A tyrosine flanked on each side by two phenylalanines marked the binding site on the target, an AAA family ATPase sequence from Campylobacter helveticus. The binder was a 72-residue minibinder.

Target: MIFIIGGESHTGKSLLAQNLLRKTSFPYLSLDLIKMGFVKLKNPPFKVDEDEKIANFFAPFLNNFIQSALENQQNYIIEGVYLRPKKLQKWLKNDECKILFFYFFLRRILNKIMR

Starting binder: MNIYALKSKEDREEFVRLLKEVEKKMANFFPEGKSEEVINKAFSLYNAFVRAAQEDMEEALKILRELYKLLS

Co-folded model of the target and the binder:
């Protein structure tokens, strides 16, 4: 069972992820921490602020990670900003993957409605 | 997600309101003691909502209404 919790920083994402951690005691994988691990390399594959490049870099890593974890019957909570529904499409139909994308873009959504 | 694919201003306002409420309720599933059956169905509907919201906002709104009813 893998929980995939996406969304922008300071949304309900962190609250749900912490509630899941308390309930399940599943291993917790923070993509922000993994990103910083790459940024601090001698020859980093991206800079800290290259969100599109970071998301594109993480997409194949996450798909392979999820596949391997499910094959080994492992449980995870994966939480981060760089999760893109289009890049994770095949897991949206998998019953062993519970995916939430917190779209607390309420300011962005409200701005689009008001324009 | 293209909210302006919903042509009605009323539907766009409903979409934003329901999404906010659904995400708030889902963030609090475990403190509120929701059953495992309700939680699993809510995740399944949310996954379907995410798929629909990429290309069919009318279907996405329908699923969002179902999800809100489930969580109410």
């Amino acid at each position: 069972m893998i929980f995939i919790i996406g969304g922008e920083s300071h949304t309900g994402k962190s609250l749900l992820a912490q509630n899941l951690l308390r309930k399940t005691s599943f291993p917790y994988l923070s993509l922000d921490l993994i990103k910083m691990g790459f940024v601090k390399l001698k020859n980093p594959p991206f800079k800290v602020d290259e969100d599109e490049k970071i998301a594109n870099f993480f997409a194949p890593f996450l798909n392979n990670f999820i596949q391997s974890a499910l094959e080994n019957q492992q449980n995870y909570i994966i939480e981060g900003v760089y999760l893109r529904p289009k890049k994770l499409q095949k897991w949206l139909k998998n019953d062993e993957c519970k995916i939430l994308f917190f779209y607390f873009f309420l300011r962005r959504i409200l701005n689009k409605i008001m324009r | 997600m293209n909210i302006y694919a919903l042509k009605s201003k009323e539907d766009r306002e409903e979409f934003v309101r329901l999404l906010k409420e659904v995400e708030k309720k889902m963030a609090n599933f475990f403190p509120e003691g929701k059953s495992e059956e309700v939680i699993n169905k809510a995740f399944s509907l949310y996954n379907a909502f995410v798929r629909a919201a990429q290309e069919d906002m009318e279907e996405a709104l329908k699923i969002l209404r179902e999800l809100y009813k489930l969580l109410s």

All structures, and every gain, loss or tie, were computed rather than measured. Each round made two edits to the parent, the best binder so far.

## Round 1

Glutamine was put in place of Glu13, which grazed the target's Ile113, and leucine in place of Gln54, which hydrogen-bonded to its Gln89. The predicted verdict was neutral, and the parent stayed. Gln13 rested on Ile113 and Leu54 on the target's Lys86 and Gln89, while the binder's Tyr4 and Asn47 lost backbone hydrogen bonds. Added packing may have offset the lost polar contacts.

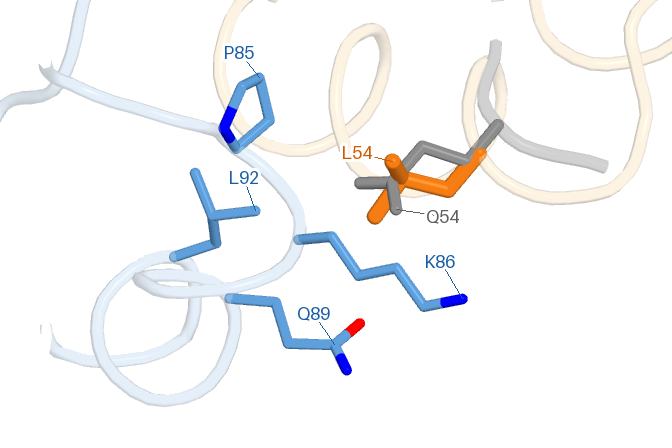
Leucine in place of Gln54 near the target's Lys86 and Gln89, with the old side chain gray, the new one orange and target residues blue. The close-ups each come from a single predicted structure, whose polar contacts are dashed; only those that persist from model to model count as bonds in the text.

## Round 2

Isoleucine went in place of Glu23, which touched the target's Phe102 and hydrogen-bonded to its Tyr103 backbone. Leucine went in place of Phe30, which lay against the target's Asn19, Leu20 and Lys23. This variant was predicted to bind worse and was set aside. Its placement was uncertain, but an isoleucine side chain cannot hydrogen-bond, a possible cost at position 23.

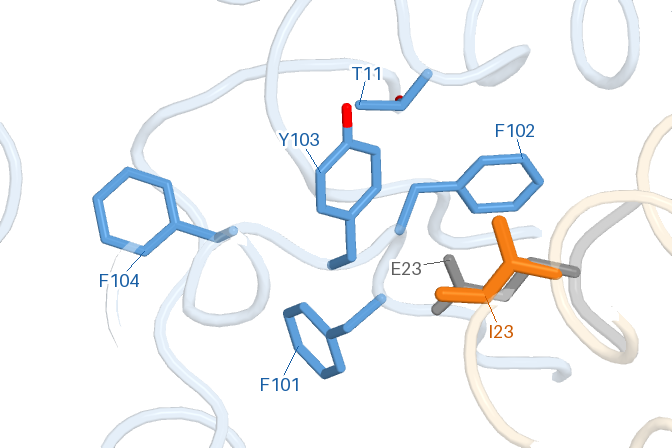
Isoleucine in place of Glu23, with the target's Phe102 and Tyr103.

## Round 3

Methionine was tried in place of Tyr4, which hydrogen-bonded to the backbone of the target's Lys112 and Ile113, and isoleucine in place of Val50, which touched its Pro85, Leu92 and Phe101. With both present, the target was predicted to be engaged about as well as by the parent, which was retained. No reliable binding geometry emerged to explain the tie.

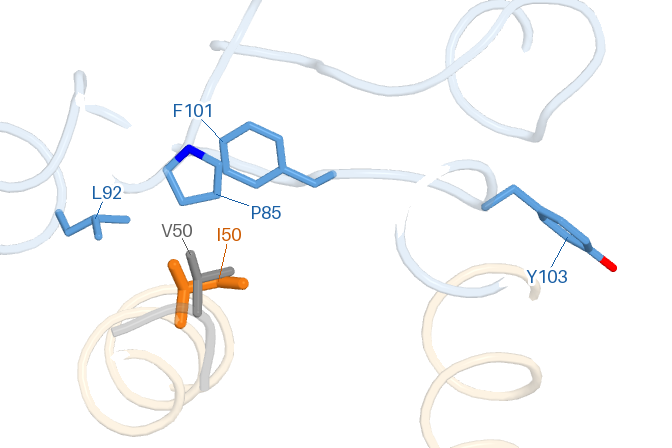
Isoleucine in place of Val50, with the target's Pro85, Leu92 and Phe101.

## Round 4

This round put glutamine in place of Glu23, beside the target's Phe102 and Tyr103, and serine in place of Tyr46, which lay on its Leu100 and Phe101 and hydrogen-bonded to the Phe101 backbone. When these edits were introduced, predicted binding improved greatly, and the variant became the parent.

Gln23 kept the bond to the Tyr103 backbone, and Ser46 bonded to the backbone of the target's Ile99. The binder's Lys9, Val16 and Leu19 gained contacts with the target's Arg115, Phe105 and Tyr103, respectively, although Tyr4 and Asn47 lost hydrogen bonds. The small serine may have let the second helix settle against the target's strand.

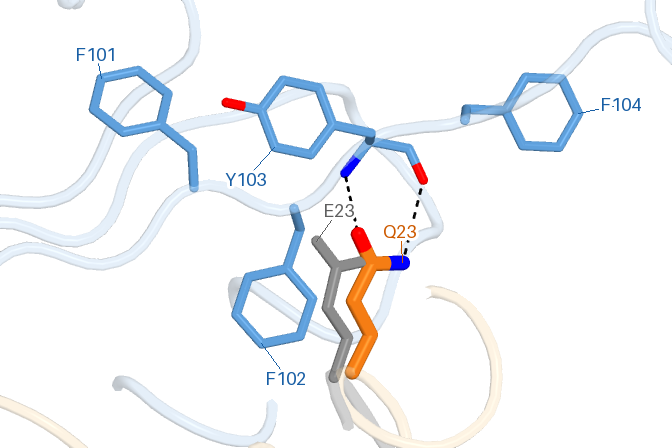
Glutamine in place of Glu23, with the target's Phe102 and Tyr103.

## Round 5

Tyrosine returned in place of Ser46, which bonded to the target's Ile99 backbone, and serine went in place of Ala53, which had no steady contact. The variant was expected to bind far worse and was dropped. It could not be positioned with confidence, though the result suggested that a bulky ring suited position 46 poorly.

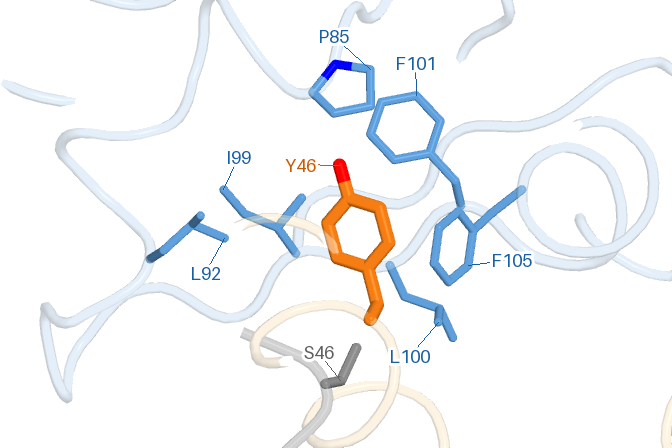
Tyrosine in place of Ser46, with the target's Ile99, Leu100 and Phe101.

## Round 6

Glutamate returned in place of Gln23, which bonded to the target's Tyr103 backbone, and alanine went in place of Pro31, which touched its Asn19. The binder was predicted to bind about as before, so the parent stood. Glu23 kept the hydrogen bond, Ala31 made no lasting contact, and contacts with the target's Phe105 and Arg115 lapsed. Restoring glutamate cost little, pointing to Ser46 as the likelier source of the gain in round 4.

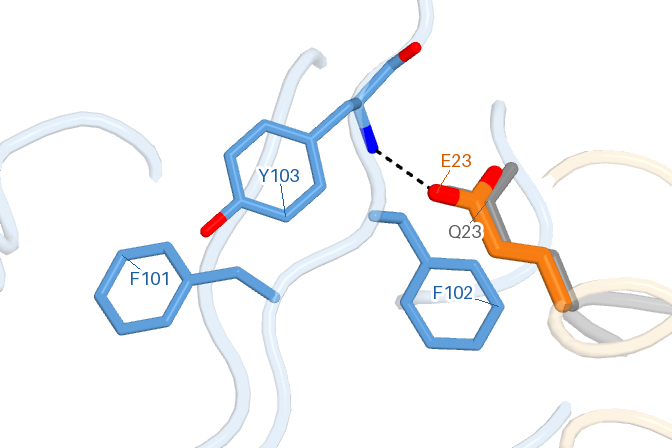
Glutamate in place of Gln23, with the target's Phe102 and Tyr103.

## Round 7

The edits were glutamate in place of Met1, which rested on the target's Tyr103, and isoleucine in place of Val50, near its Pro85, Leu92 and Phe101. The computed verdict was a large loss, and neither was kept. The modelled arrangement was unreliable. Ile50 had been part of a tie earlier, so a charge beside the aromatic Tyr103 was a plausible cause, although the parent had since changed.

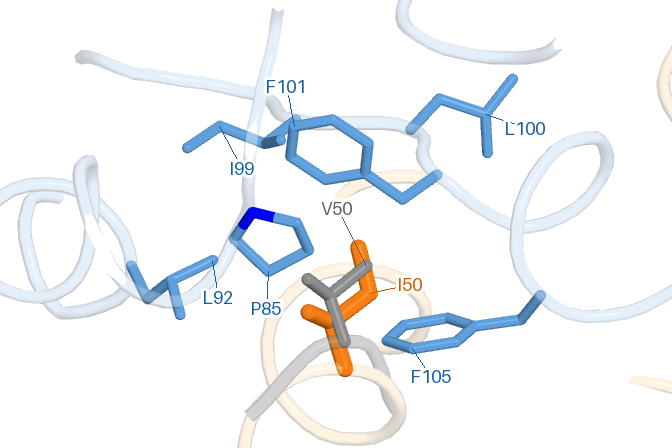
Isoleucine in place of Val50, with the target's Pro85, Leu92, Ile99 and Phe101.

## Round 8

Valine went in place of Ala27, which faced the target's Gly12, Leu15 and Phe102, and leucine in place of Val50, which met its Pro85, Leu92 and Phe101. This variant was predicted to bind better and became the parent. Val27 kept alanine's partners and its backbone hydrogen bond to the target's Asn19, while Leu50 exchanged Pro85 for the target's Ile99. Each added a little nonpolar bulk, and either or both may have filled its hydrophobic recess more fully.

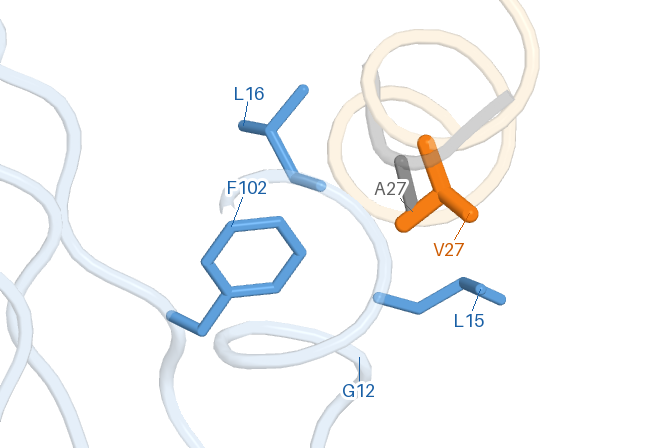
Valine in place of Ala27, with the target's Gly12, Leu15 and Phe102.

## Round 9

Arginine was tried in place of Ile3, which brushed the target's Ile113, and tryptophan in place of Asn47, which hydrogen-bonded to the backbone of its Cys97 and Ile99. With these in position, the target was predicted to be engaged far worse, and the parent stayed. No dependable complex was obtained. Tryptophan was probably too large and could not reproduce asparagine's paired bonds.

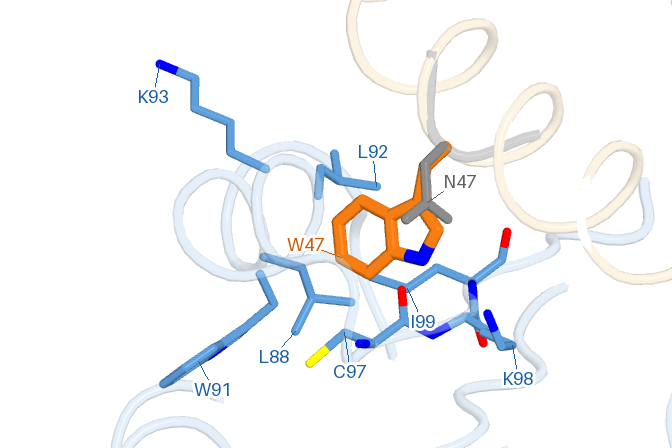
Tryptophan in place of Asn47, laid onto the earlier design's pose, with the target's Leu92, Cys97 and Ile99.

## Round 10

Tryptophan went in place of Glu13, which touched the target's Met114, and asparagine in place of Gln23, which met its Phe102 and the Tyr103 backbone. When both were introduced, predicted binding was essentially unchanged, and the parent was retained. Trp13 still touched Met114, and the shorter Asn23 kept Phe102 but lost the hydrogen bond. Either that bond was dispensable or the tryptophan compensated.

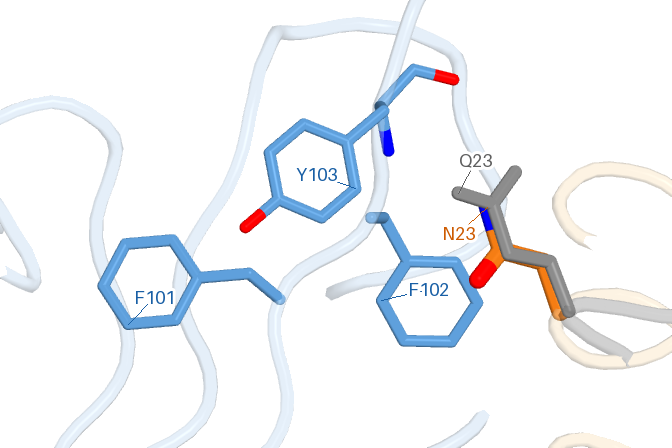
Asparagine in place of Gln23, with the target's Phe102 and Tyr103.

## Round 11

Valine was put in place of Arg12, which skimmed the target's Ile113, and threonine in place of Phe43, which covered its Phe3, Ile5 and Lys98. The variant was expected to bind far worse and was discarded. Val12 settled on Ile113, but Thr43 reached only Lys98, and the binder's Phe30 left the target's Asn19. Threonine was probably too small and polar to cover the strands' hydrophobic face.

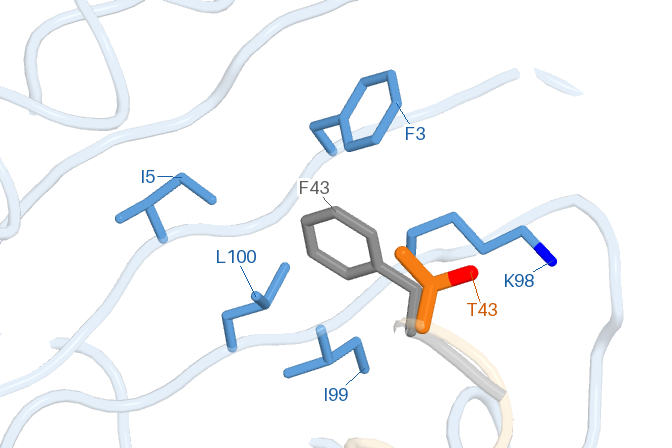
Threonine in place of Phe43, with the target's Phe3, Ile5 and Lys98.

## Round 12

Aspartate went in place of Glu13, next to the target's Met114, and leucine in place of Val27, against its Gly12, Leu15 and Phe102. The binder was now predicted to bind far less readily, so the parent stood. Asp13 had no steady contact, and Leu27 kept its neighbours but lost the backbone bond to the target's Asn19. Leucine may have wedged the helix away, and aspartate, a poor helix former, may have added to the cost.

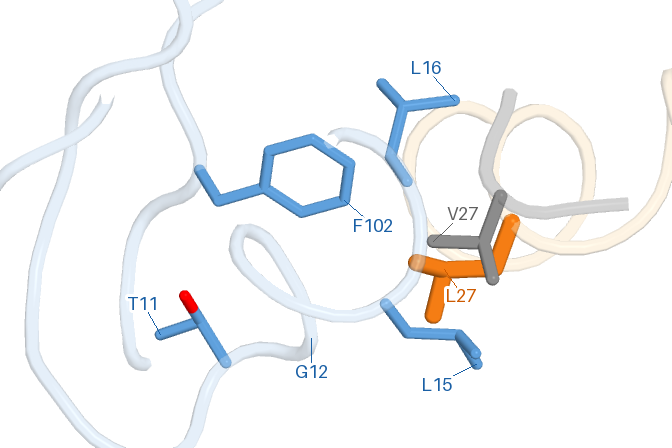
Leucine in place of Val27, with the target's Gly12, Leu15 and Phe102.

## Round 13

The edits were aspartate in place of Gln23 and leucine in place of Asn47, residues that bonded to the target's backbone at Tyr103 and at Cys97 and Ile99, respectively. The predicted verdict was a large loss, and both were dropped. The binder's position was unresolved. As in round 9, removing the amide at position 47 may have left the target's backbone without a partner, although aspartate could also have contributed.

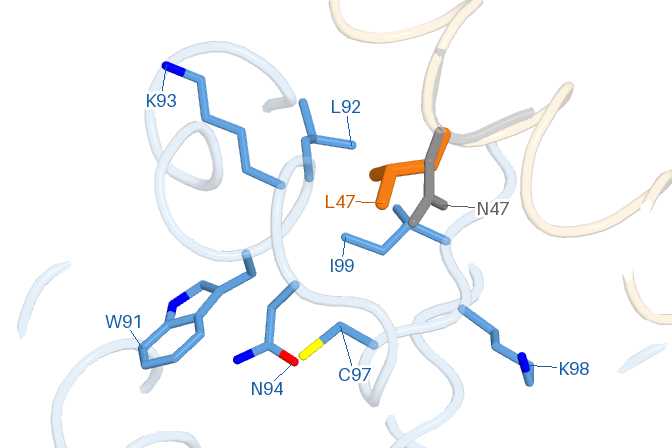
Leucine in place of Asn47, laid onto the earlier design's pose, with the target's Cys97, Lys98 and Ile99.

## Round 14

Phenylalanine went in place of Met1, on the target's Tyr103, and tyrosine in place of Phe30, on its Asn19, Leu20 and Lys23. This variant was predicted to bind worse and was not kept. Both positions retained their partners, Phe1 also reached the target's Phe105, and the binder's Phe29 met the target's Leu16. These contacts did not explain the loss.

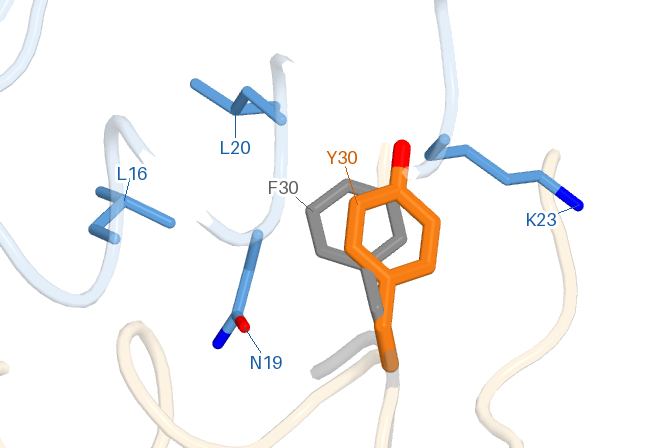
Tyrosine in place of Phe30, with the target's Asn19, Leu20 and Lys23.

## Round 15

Isoleucine was tried in place of Leu19, which lay on the target's Tyr103 and Phe105, and aspartate in place of Phe30, against its Asn19, Leu20 and Lys23. With this pair, the target was predicted to be engaged far worse, and the parent stayed. The model gave no trustworthy placement. Burying a charge against Leu20 was a likely penalty, even with Lys23 nearby.

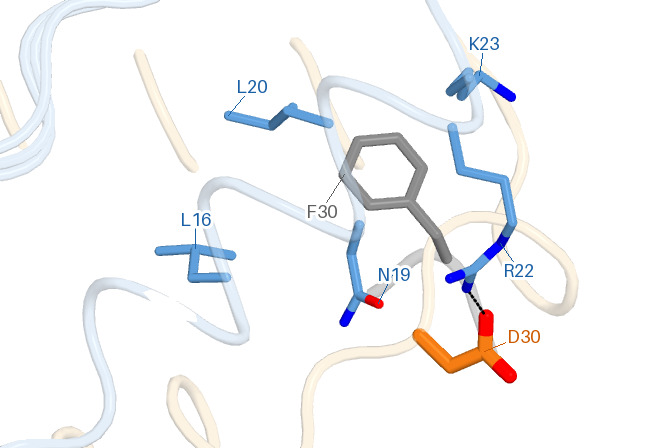
Aspartate in place of Phe30, with the target's Asn19, Leu20 and Lys23.

## Round 16

Valine went in place of Lys9, which touched the target's Arg115, and alanine in place of Arg12, which hardly reached its Ile113. When these were introduced, predicted binding weakened, and the parent was retained. Both new residues lay on Ile113, and position 9 no longer met Arg115. Long, positive side chains may have suited the target's C-terminal end better.

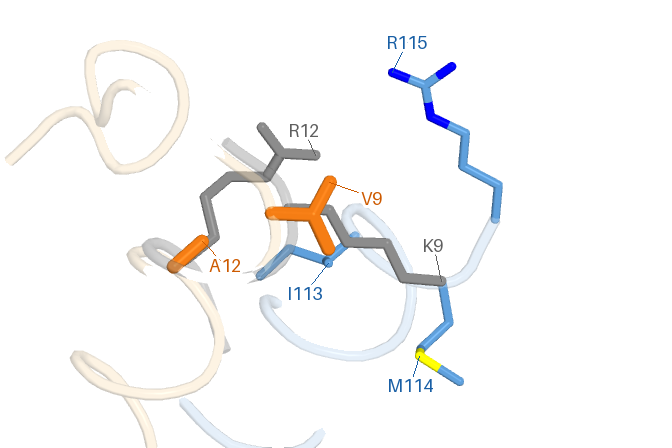
Valine in place of Lys9 and alanine in place of Arg12, with the target's Ile113, Met114 and Arg115.

## Round 17

Alanine was put in place of Pro31, on the target's Asn19, and tyrosine in place of Ser46, bonded to its Ile99 backbone. The variant was expected to bind far worse and was rejected. Tyr46 regained its original contacts with the target's Leu100 and Phe101, while the binder's Ala31 and Phe30 both lost Asn19. Because Ala31 had been tolerated in round 6, tyrosine was the likelier cause, perhaps by propping the binder away.

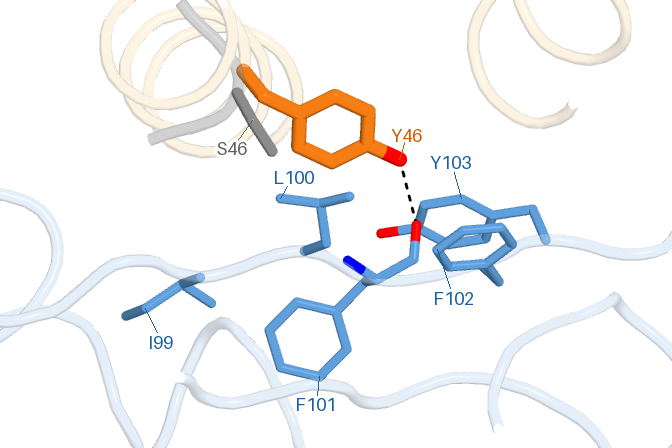
Tyrosine in place of Ser46, with the target's Ile99, Leu100 and Phe101.

## Round 18

Leucine went in place of Glu13, on the target's Met114, and isoleucine in place of Phe30, on its Asn19, Leu20 and Lys23. The binder was now predicted to bind more readily, and both edits were kept. Each position held its partners, while the binder's Glu36 formed a salt bridge with Lys23 and its Phe43 reached Leu20. Removing the ring may have made room for these contacts, and leucine may have matched the nonpolar Met114 better.

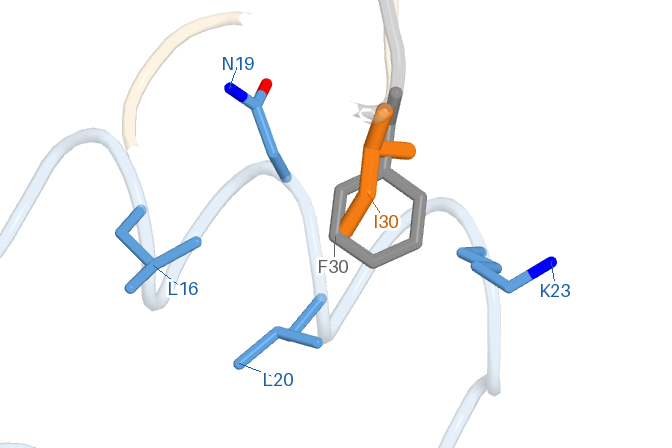
Isoleucine in place of Phe30, with the target's Asn19, Leu20 and Lys23.

## What the predictions favored

The best design came from round 18 and carried Leu13, Gln23, Val27, Ile30, Ser46 and Leu50. It was predicted to bind far better than the start, with a confidently modelled interface.

Final binder: MNIYALKSKEDRLEFVRLLKEVQKKMVNFIPEGKSEEVINKAFSLSNAFLRAAQEDMEEALKILRELYKLLS

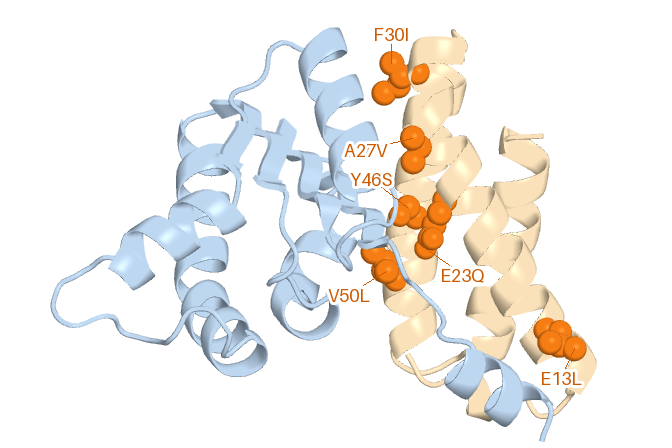
The final complex, with the target pale blue, the binder pale orange and side chains that differ from the start as orange spheres.

Because edits came in pairs, individual preferences remained inferences. Along the target's strand from Cys97 to Phe102, the predictions favored a small serine at binder position 46 and an asparagine at 47, both bonding to exposed backbone. They were flanked by a large hydrophobic Phe43 and by Leu50.

On the binder's first helix, the predictions favored medium nonpolar side chains: valine at 27 against the target's Leu15 and Phe102, isoleucine at 30 against its Leu20, and leucine at 13 against its Met114. Position 23 accepted glutamine, glutamate or asparagine, and the long Lys9 and Arg12 appeared worth keeping.

The predictions argued against tyrosine at 46, nonpolar replacements at 47, a small polar residue at 43, leucine at 27 and negative charge at 1 or 30. Overall, they favored side chains sized to their recesses over those that simply added contacts.